# Designing a nanobody against a DprA winged helix domain

The target is a DprA winged helix domain-containing protein from Hydrogenophaga, and the sequence used here may represent just one of its domains. The site is a surface formed by helices, short strand segments and their connecting loops, with both hydrophobic and charged side chains.

Target sequence: MLYTKTPQAWSTLPHPDVLGREAHTVILMANGRRSLRELSLLIGSDVTDLAFELCESGYLQPAAPAAQEQLLNE

The binder is a nanobody (VHH) of 124 residues, numbered sequentially rather than by an antibody scheme.

Starting design: QVQLQESGGGLVQAGESLRLSCAASGGTFGEHELGWFRQAPGKEREFVASIISLGMTEYAMDFVKGRFTISRDNSKNTLYLQMNSLKPEDTAVYYCAAVDLDDPSPPGTGEFYWGQGTQVTVSS

The predicted pose of the binder on its target:
């Protein structure tokens, strides 16, 4: 599952201390091209639970099937 | 690292259109997530729109949907914001922003970059 930033996430990017460093980094790196495994590897810790919390809180969203098809076509 | 420079702002009448441009240099433009923010007098900088390398877009709330269109031209390393049906409430400094996370080393944190801003003034 690939994740992208919601408008709420974009609104927090200028404020790195609002959610804390790890959550802010997960949001920054969720670019529609990275799986949870890839995010965890790049960040250096398992961020699966944190990513789910960010989805539930409205910061992240699963990439739509059409967006995933656009990735394949680029 | 990424450097961003906005242009295309100015003074217009309500109901008119403007197209803002953001020229990017440094880094790998096509792999960045790009966005526009704005800051009206006395307010905090607020999100307007974003586009990622996949072409997926997000827009802030309904107030900009249908009036503003974000786009990018990777061959020119340029991000655009087409603003139609402008209202006095759209008066602000508009900032280009980029998130550069395509570092193959373990980066620790991503990078978030701003341009200098371009003034848009909409008179009634």
């Amino acid at each position: 599952m690939l994740y992208t930033k919601t408008p709420q996430a974009w609104s927090t990017l200028p404020h790195p201390d609002v959610l804390g460093r790890e959550a802010h980094t997960v949001i920054l790196m969720a670019n529609g091209r990275r799986s949870l495994r890839e995010l965890s590897l790049l960040i250096g810790s398992d961020v699966t639970d944190l990513a789910f919390e960010l989805c539930e809180s409205g910061y992240l969203q699963p990439a739509a099937p059409a967006a995933q098809e656009q990735l394949l076509n680029e | 690292q990424v450097q961003l420079q906005e242009s295309g702002g100015g003074l217009v009448q309500a109901g008119e259109s403007l197209r803002l441009s953001c020229a990017a240099s440094g880094g790998t433009f096509g792999e960045h997530e790009l966005g526009w923010f704005r800051q009206a007098p006395g307010k905090e900088r607020e999100f307007v729109a974003s586009i990622i390398s996949l072409g997926m877009t997000e827009y802030a709330m309904d107030f900009v949907k249908g009036r503003f269109t974000i786009s990018r031209d990777n061959s020119k390393n340029t991000l655009y914001l087409q603003m139609n049906s402008l209202k006095p409430e759209d008066t602000a400094v508009y900032y280009c922003a980029a998130v550069d996370l395509d570092d193959p080393s373990p980066p620790g944190t991503g990078e978030f970059y701003w341009g200098q801003g371009t003034q848009v003034t909409v008179s009634s």

All structures and binding outcomes here were computed, and none was measured in an experiment. Each trial mutated the best binder so far, called the reference, and was compared with it.

## Trial 1: Leu34 to Val and Gly110 to Asp

Leu34 to Val in CDR1, together with Gly110 to Asp in CDR3, was predicted to be advantageous and gave the new reference. Binder position 34 only grazed the target's Trp10, before and after. Gly110 had hardly reached the target, whereas Asp110 lay against its Leu28 and Met29 and formed a salt bridge with its Arg34. That charge pairing is a plausible source of the gain, although the pose also shifted and neither mutation was tested alone.

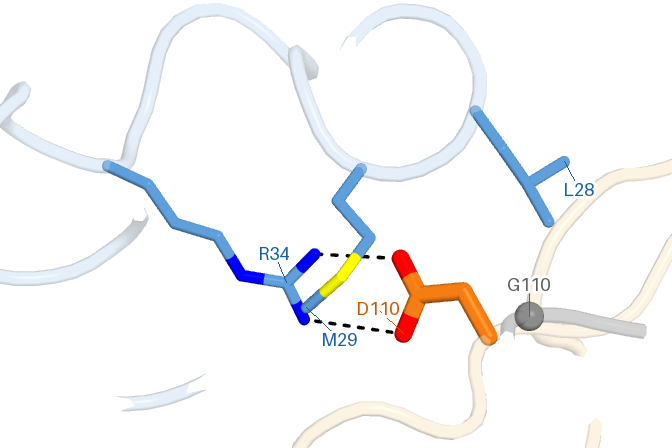
Gly110 to Asp beside the target's Leu28, Met29 and Arg34, with the old side chain gray, the new one orange and target residues blue. Throughout, dashed lines are the polar contacts of just the one model drawn; the text counts only contacts that most of the models share.

## Trial 2: Ser53 to Gly

Ser53 to Gly in CDR2 was predicted to be tolerated, and the reference stayed. The serine had only brushed the target's Thr4, Asn31 and Gly32, and glycine still brushed the first two. The hydroxyl apparently contributed little.

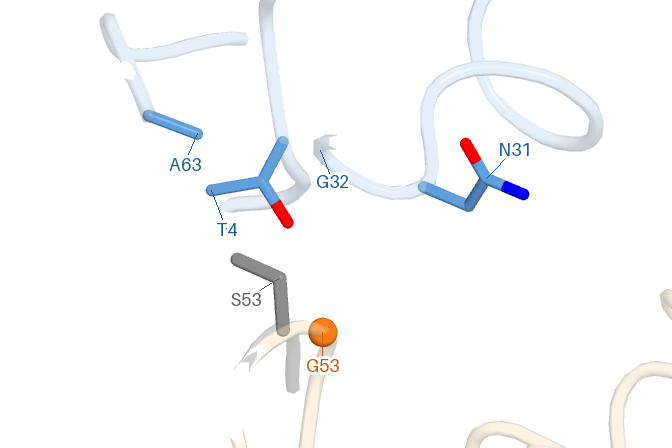
Ser53 to Gly near the target's Thr4, Asn31 and Gly32.

## Trial 3: Leu54 to Tyr

Leu54 to Tyr in CDR2 made no appreciable difference in silico and was not kept. Leucine had skimmed the target's Ala64 and Ala67. Tyrosine rested against Gly32 and Ala67 and hydrogen-bonded to the Gly32 backbone, while the binder's Ser53 gained a hydrogen bond to the target's Thr4. Such bonds may do little more than replace bonds to water.

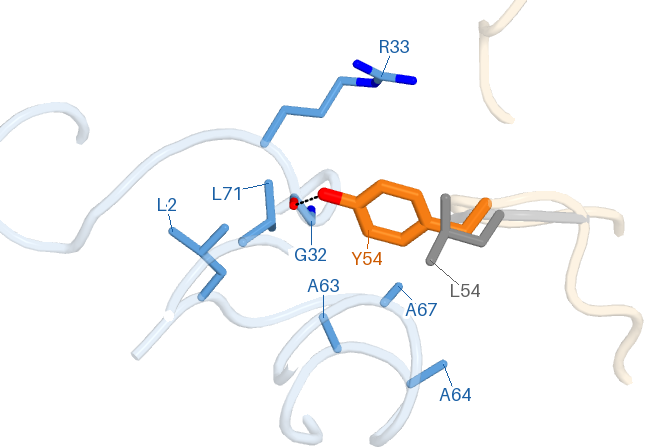
Leu54 to Tyr with the target's Gly32, Ala64 and Ala67.

## Trial 4: Glu33 to Phe

Glu33 to Phe in CDR1 caused a large predicted loss and was discarded. The glutamate had formed a salt bridge with the target's Lys5, hydrogen-bonded to Thr4 and lain against Trp10 and Asn31. With phenylalanine, the binder could not be placed reliably. A bulky, uncharged ring probably suits this polar spot poorly, since it can replace neither bond.

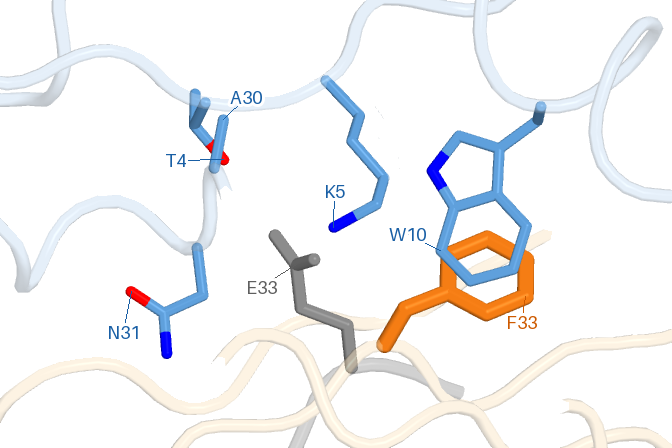
Glu33 to Phe, laid onto the earlier design's pose, near the target's Thr4, Lys5, Trp10 and Asn31.

## Trial 5: Leu54 to Met

Leu54 to Met left predicted binding about level, so leucine remained. The flexible methionine settled against the target's Ala67, which leucine had only grazed. As with tyrosine, closer contact brought no benefit, suggesting that this position is peripheral.

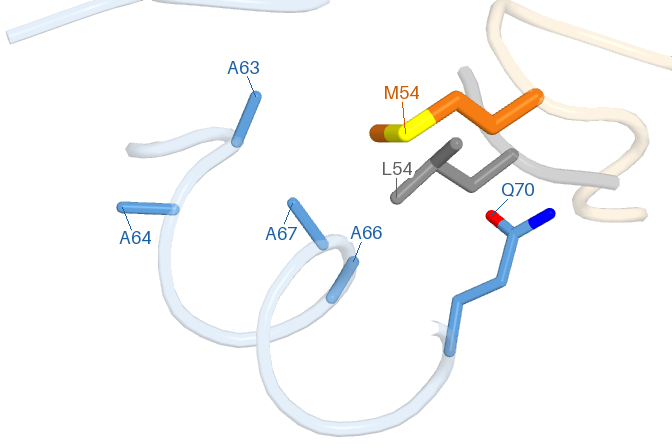
Leu54 to Met near the target's Ala64 and Ala67.

## Trial 6: Ile52 to Val and Phe112 to Tyr

The variant with Ile52 to Val in CDR2 and Phe112 to Tyr in CDR3 underperformed in silico and was dropped. Valine preserved isoleucine's contact with the target's Trp10. Phe112 had covered the target's Leu13 and Pro14, while tyrosine met Leu13 and Leu28 instead. A hydroxyl may be unwelcome on this hydrophobic patch, but this trial could not separate the two mutations.

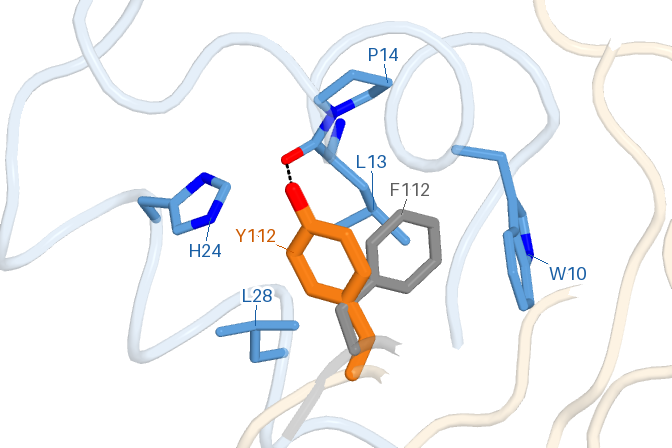
Phe112 to Tyr among the target's Leu13, Pro14 and Leu28.

## Trial 7: Ser50 to Ile

Ser50 to Ile in CDR2 was predicted to be severely damaging and was rejected. Serine had sat against the target's Trp10 and hydrogen-bonded to it, and the isoleucine variant had no trustworthy pose. The larger, branched side chain cannot make that bond and probably crowds the indole ring.

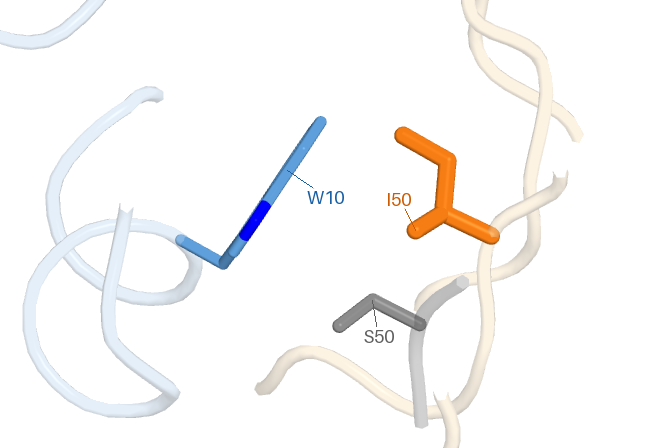
Ser50 to Ile beside the target's Trp10.

## Trial 8: Ser53 to Gly and Glu58 to Ser

With Ser53 to Gly and Glu58 to Ser, both in CDR2, the binder was predicted to bind more weakly, and the reference stood. Glu58 had stretched along the target's Thr6 and Pro7 and hydrogen-bonded to Gln61, whereas the short serine only skimmed Pro7. Because Gly53 alone had been neutral, shortening residue 58 is the likelier cause. A new salt bridge from the binder's Asp103 to the target's Arg34 did not compensate.

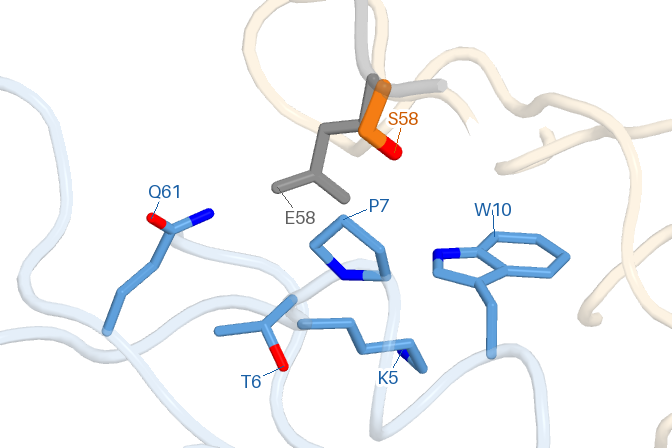
Glu58 to Ser near the target's Thr6, Pro7 and Gln61.

## Trial 9: Val99 to Phe and Gly108 to Met

Val99 to Phe with Gly108 to Met, both in CDR3, brought a predicted loss and was set aside. Valine had contacted the target's Leu28, and phenylalanine reached Lys5, Trp10 and Leu13 as well. Position 108 traded faint contact with the target's Met29 and Leu42 for faint contact with Thr25. Meanwhile, the binder's Asp110 lost its salt bridge to the target's Arg34, so added bulk at either position may have displaced the loop.

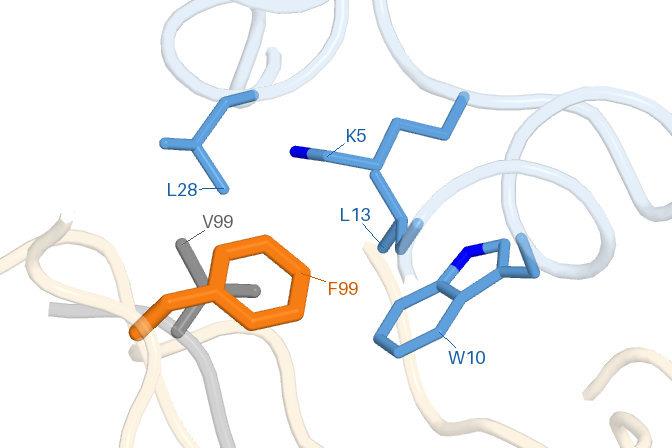
Val99 to Phe among the target's Lys5, Trp10, Leu13 and Leu28.

## Trial 10: Glu33 to Tyr and Ser50 to Val

Combining Glu33 to Tyr with Ser50 to Val was predicted to be highly damaging, and neither was kept. No dependable pose emerged. The pair removed both the carboxylate that met the target's Lys5 and the hydroxyl that met its Trp10. Judging from trials 4 and 7, either change might have been enough.

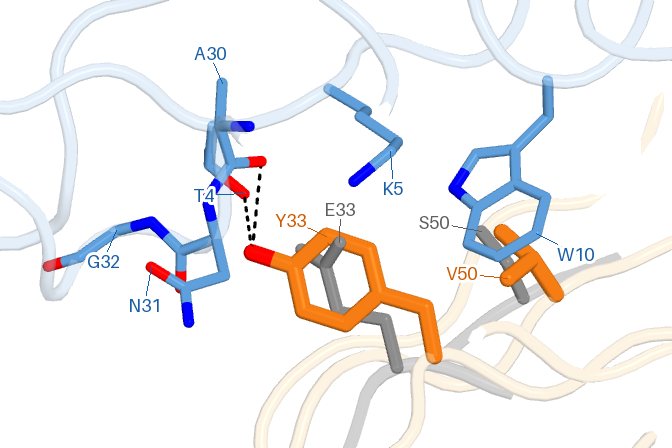
Glu33 to Tyr and Ser50 to Val around the target's Thr4, Lys5, Trp10 and Asn31.

## Trial 11: Met56 to Arg

Met56 to Arg in CDR2 was neutral in silico and was not adopted. Methionine had made no lasting contact, while arginine hydrogen-bonded to the target's Gln61 and to the backbone of Pro62 and Ala63. The cost of immobilizing and desolvating a long side chain may have cancelled the benefit.

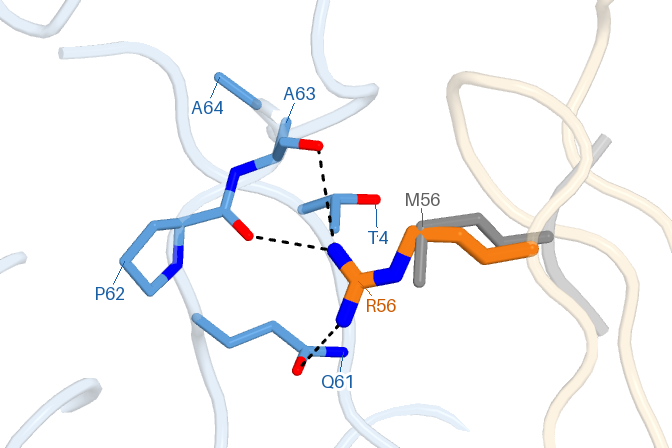
Met56 to Arg beside the target's Gln61, Pro62 and Ala63.

## Trial 12: Thr109 to Ile

Thr109 to Ile in CDR3 produced a predicted gain and became the reference. Threonine had no persistent contact with the target, but isoleucine nestled against its Thr25, Met29 and Ile43. Exchanging a hydroxyl for an ethyl group probably let the residue bury this largely hydrophobic helical surface. Here the gain can be assigned to a single mutation.

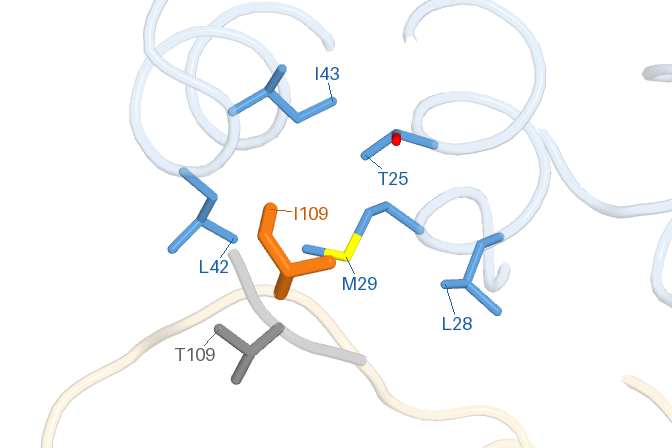
Thr109 to Ile with the target's Thr25, Met29 and Ile43.

## Trial 13: Ile52 to Val

On its own, Ile52 to Val was predicted to be tolerated, leaving the reference unchanged. Valine gave up isoleucine's contact with the target's Thr4 but retained Trp10. This points toward Tyr112 as the liability in trial 6, although the reference had changed since then.

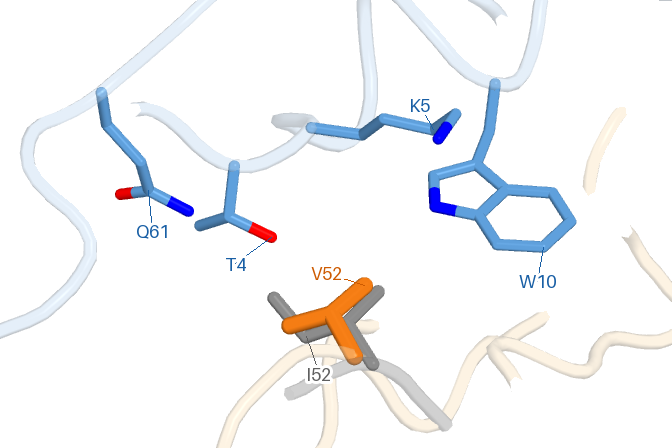
Ile52 to Val near the target's Thr4 and Trp10.

## Trial 14: Ser53 to Pro and Tyr59 to Gly

Ser53 to Pro with Tyr59 to Gly, both in CDR2, underperformed badly in silico and was discarded. Proline replaced serine's glancing contacts with one to the target's Arg33, and position 59 still only brushed the target's Pro7. Their neighbors changed more: the binder's Ile52 left the target's Trp10, and its Glu58 moved from the target's Thr6 and Pro7 to Thr4 and Lys5. A rigid proline, the removal of the tyrosine ring, or both may have reshaped CDR2.

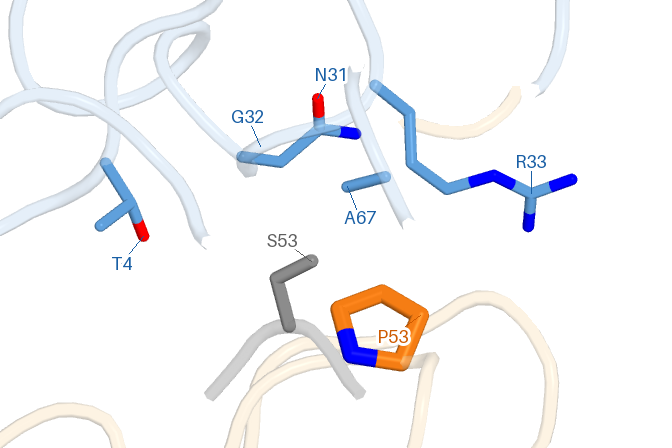
Ser53 to Pro near the target's Asn31, Gly32 and Arg33.

## Trial 15: Leu54 to Gln and Tyr59 to Leu

Predicted binding was essentially unchanged by Leu54 to Gln with Tyr59 to Leu, and the pair was not retained. Position 54 moved from the target's Ala66 and Ala67 to its Arg33 and Gln68, hydrogen-bonding to the latter. Leu59 lay against the target's Thr6 and Pro7, while the binder's Glu58 lost those contacts and its bond to Gln61. One residue may simply have stood in for the other.

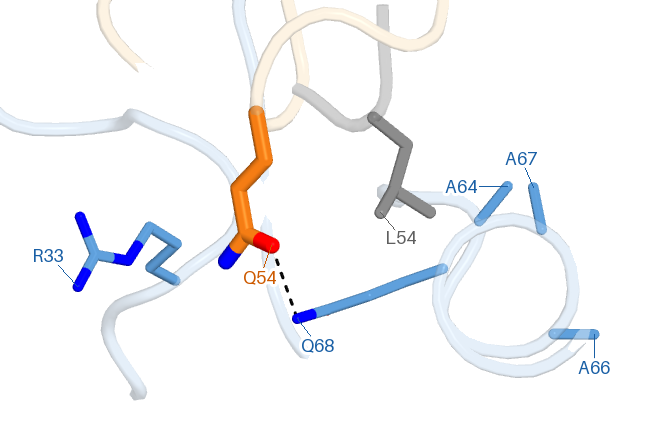
Leu54 to Gln with the target's Arg33, Ala66, Ala67 and Gln68.

## Trial 16: Gly35 to Tyr and Leu101 to Ile

A large predicted loss followed Gly35 to Tyr in CDR1 with Leu101 to Ile in CDR3, and the reference held. The complex could not be modelled with confidence. Leu101 had lacked stable contact, while Gly35 lay just within reach of the target's Trp10. Tyrosine may have filled space that the tryptophan needs, though neither mutation was isolated.

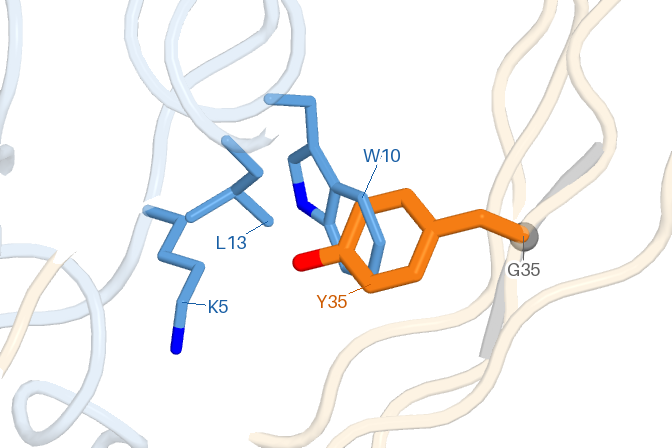
Gly35 to Tyr, laid onto the earlier design's pose, near the target's Lys5, Trp10 and Leu13.

## Trial 17: Glu33 to Asp and Phe112 to Ile

With Glu33 to Asp and Phe112 to Ile, the binder was predicted to bind more tightly and became the reference. Aspartate kept the salt bridge to the target's Lys5 and the contacts with Trp10 and Asn31. Isoleucine, like phenylalanine, rested on the target's Leu13. In the binder's framework, Glu44 and Arg45 gained contacts with the target's His15 and Pro14, respectively. Smaller side chains may have allowed a closer approach, but the credit cannot be divided between them.

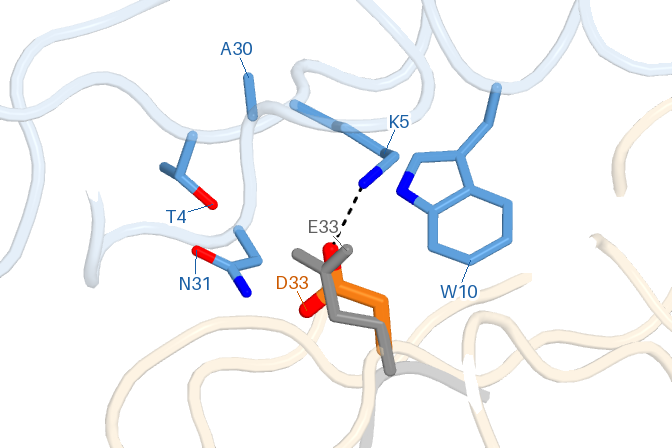
Glu33 to Asp beside the target's Lys5, Trp10 and Asn31.

## Trial 18: Glu58 to Trp and Asp110 to Ser

Glu58 to Trp with Asp110 to Ser was predicted to be damaging and was dropped. Tryptophan still covered the target's Thr6 and Pro7, but hydrogen-bonded to the Lys5 backbone instead of Gln61. Serine stayed against the target's Leu28 and Met29 without the salt bridge to Arg34. The binder's Ile109 also lost the target's Met29 and Ile43, and its Phe47 lost Ser11. Asp110 may help hold CDR3 in place, though Trp58 could share the blame.

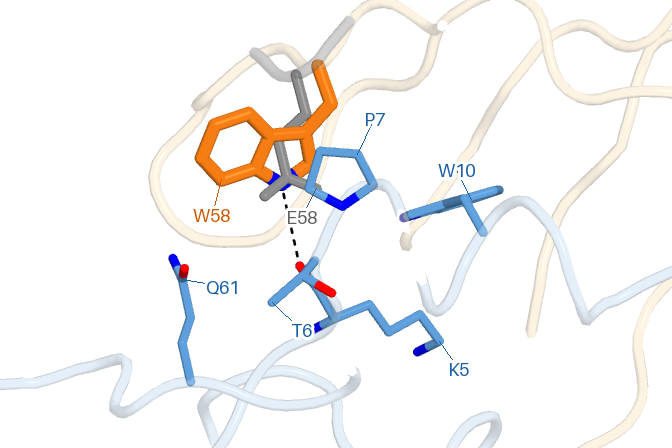
Glu58 to Trp with the target's Lys5, Thr6, Pro7 and Gln61.

## Trial 19: Ser50 to Tyr and Ile112 to Leu

Ser50 to Tyr with Ile112 to Leu gave a steep predicted loss and was rejected. Leucine maintained the contact with the target's Leu13. Tyrosine touched the target's Pro7 and Trp10 but lacked serine's hydrogen bond. The pose shifted, separating the binder's Ile52 from the target's Thr4 and Trp10, and its Arg45 from Pro14. Given the earlier results at position 50, tyrosine is the likelier cause.

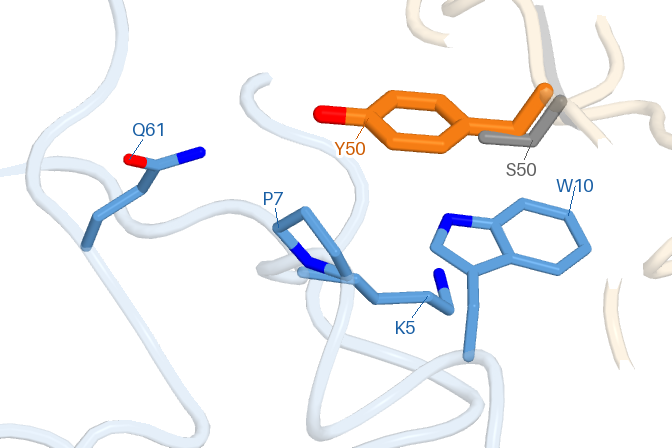
Ser50 to Tyr near the target's Pro7 and Trp10.

## The resulting design

The best design came from trial 17 and carried Glu33 to Asp, Leu34 to Val, Thr109 to Ile, Gly110 to Asp and Phe112 to Ile. It far outperformed the starting design in silico, and its interface was predicted with confidence.

Final design: QVQLQESGGGLVQAGESLRLSCAASGGTFGEHDVGWFRQAPGKEREFVASIISLGMTEYAMDFVKGRFTISRDNSKNTLYLQMNSLKPEDTAVYYCAAVDLDDPSPPGIDEIYWGQGTQVTVSS

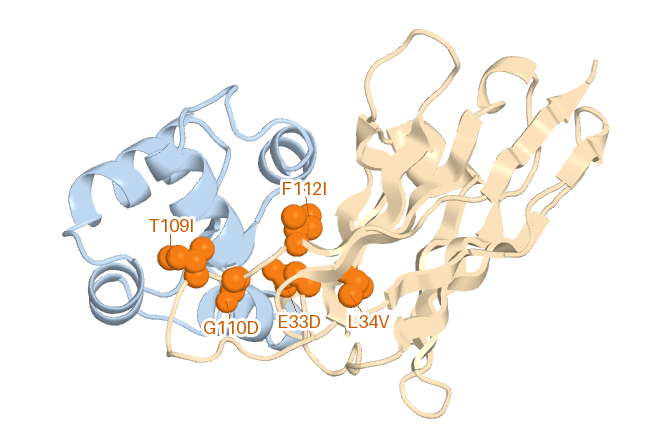
The whole final complex, with the target pale blue, the binder pale orange and side chains that differ from the start as orange spheres.

## What this target wants from a binder

The predictions favor a close fit around the target's Trp10, supplied by the binder's Phe37, Phe47 and Ile52 (or valine), with a small, hydrogen-bonding serine at position 50. They also favor acidic residues at binder positions 33 and 110, facing the target's Lys5 and Arg34.

In CDR3, aliphatic side chains suit the hydrophobic surface: the binder's Ile109 on the target's Thr25, Met29 and Ile43, its Val99 on Leu28, and its Ile112 on Leu13. The binder's Phe37, Arg45 and Trp114 surround the target's Pro14. Binder Glu58 is worth keeping along the target's Thr6 and Pro7, although Leu59 appeared able to take over those contacts.

The predictions argue most strongly against aromatic rings at binder position 33 and larger side chains at 50. On evidence from paired mutations only, they also discourage bulk at 35, 99 or 108, tyrosine at 112, and proline at 53 combined with glycine at 59. Extra hydrogen bonds from positions 54 and 56 brought no predicted benefit.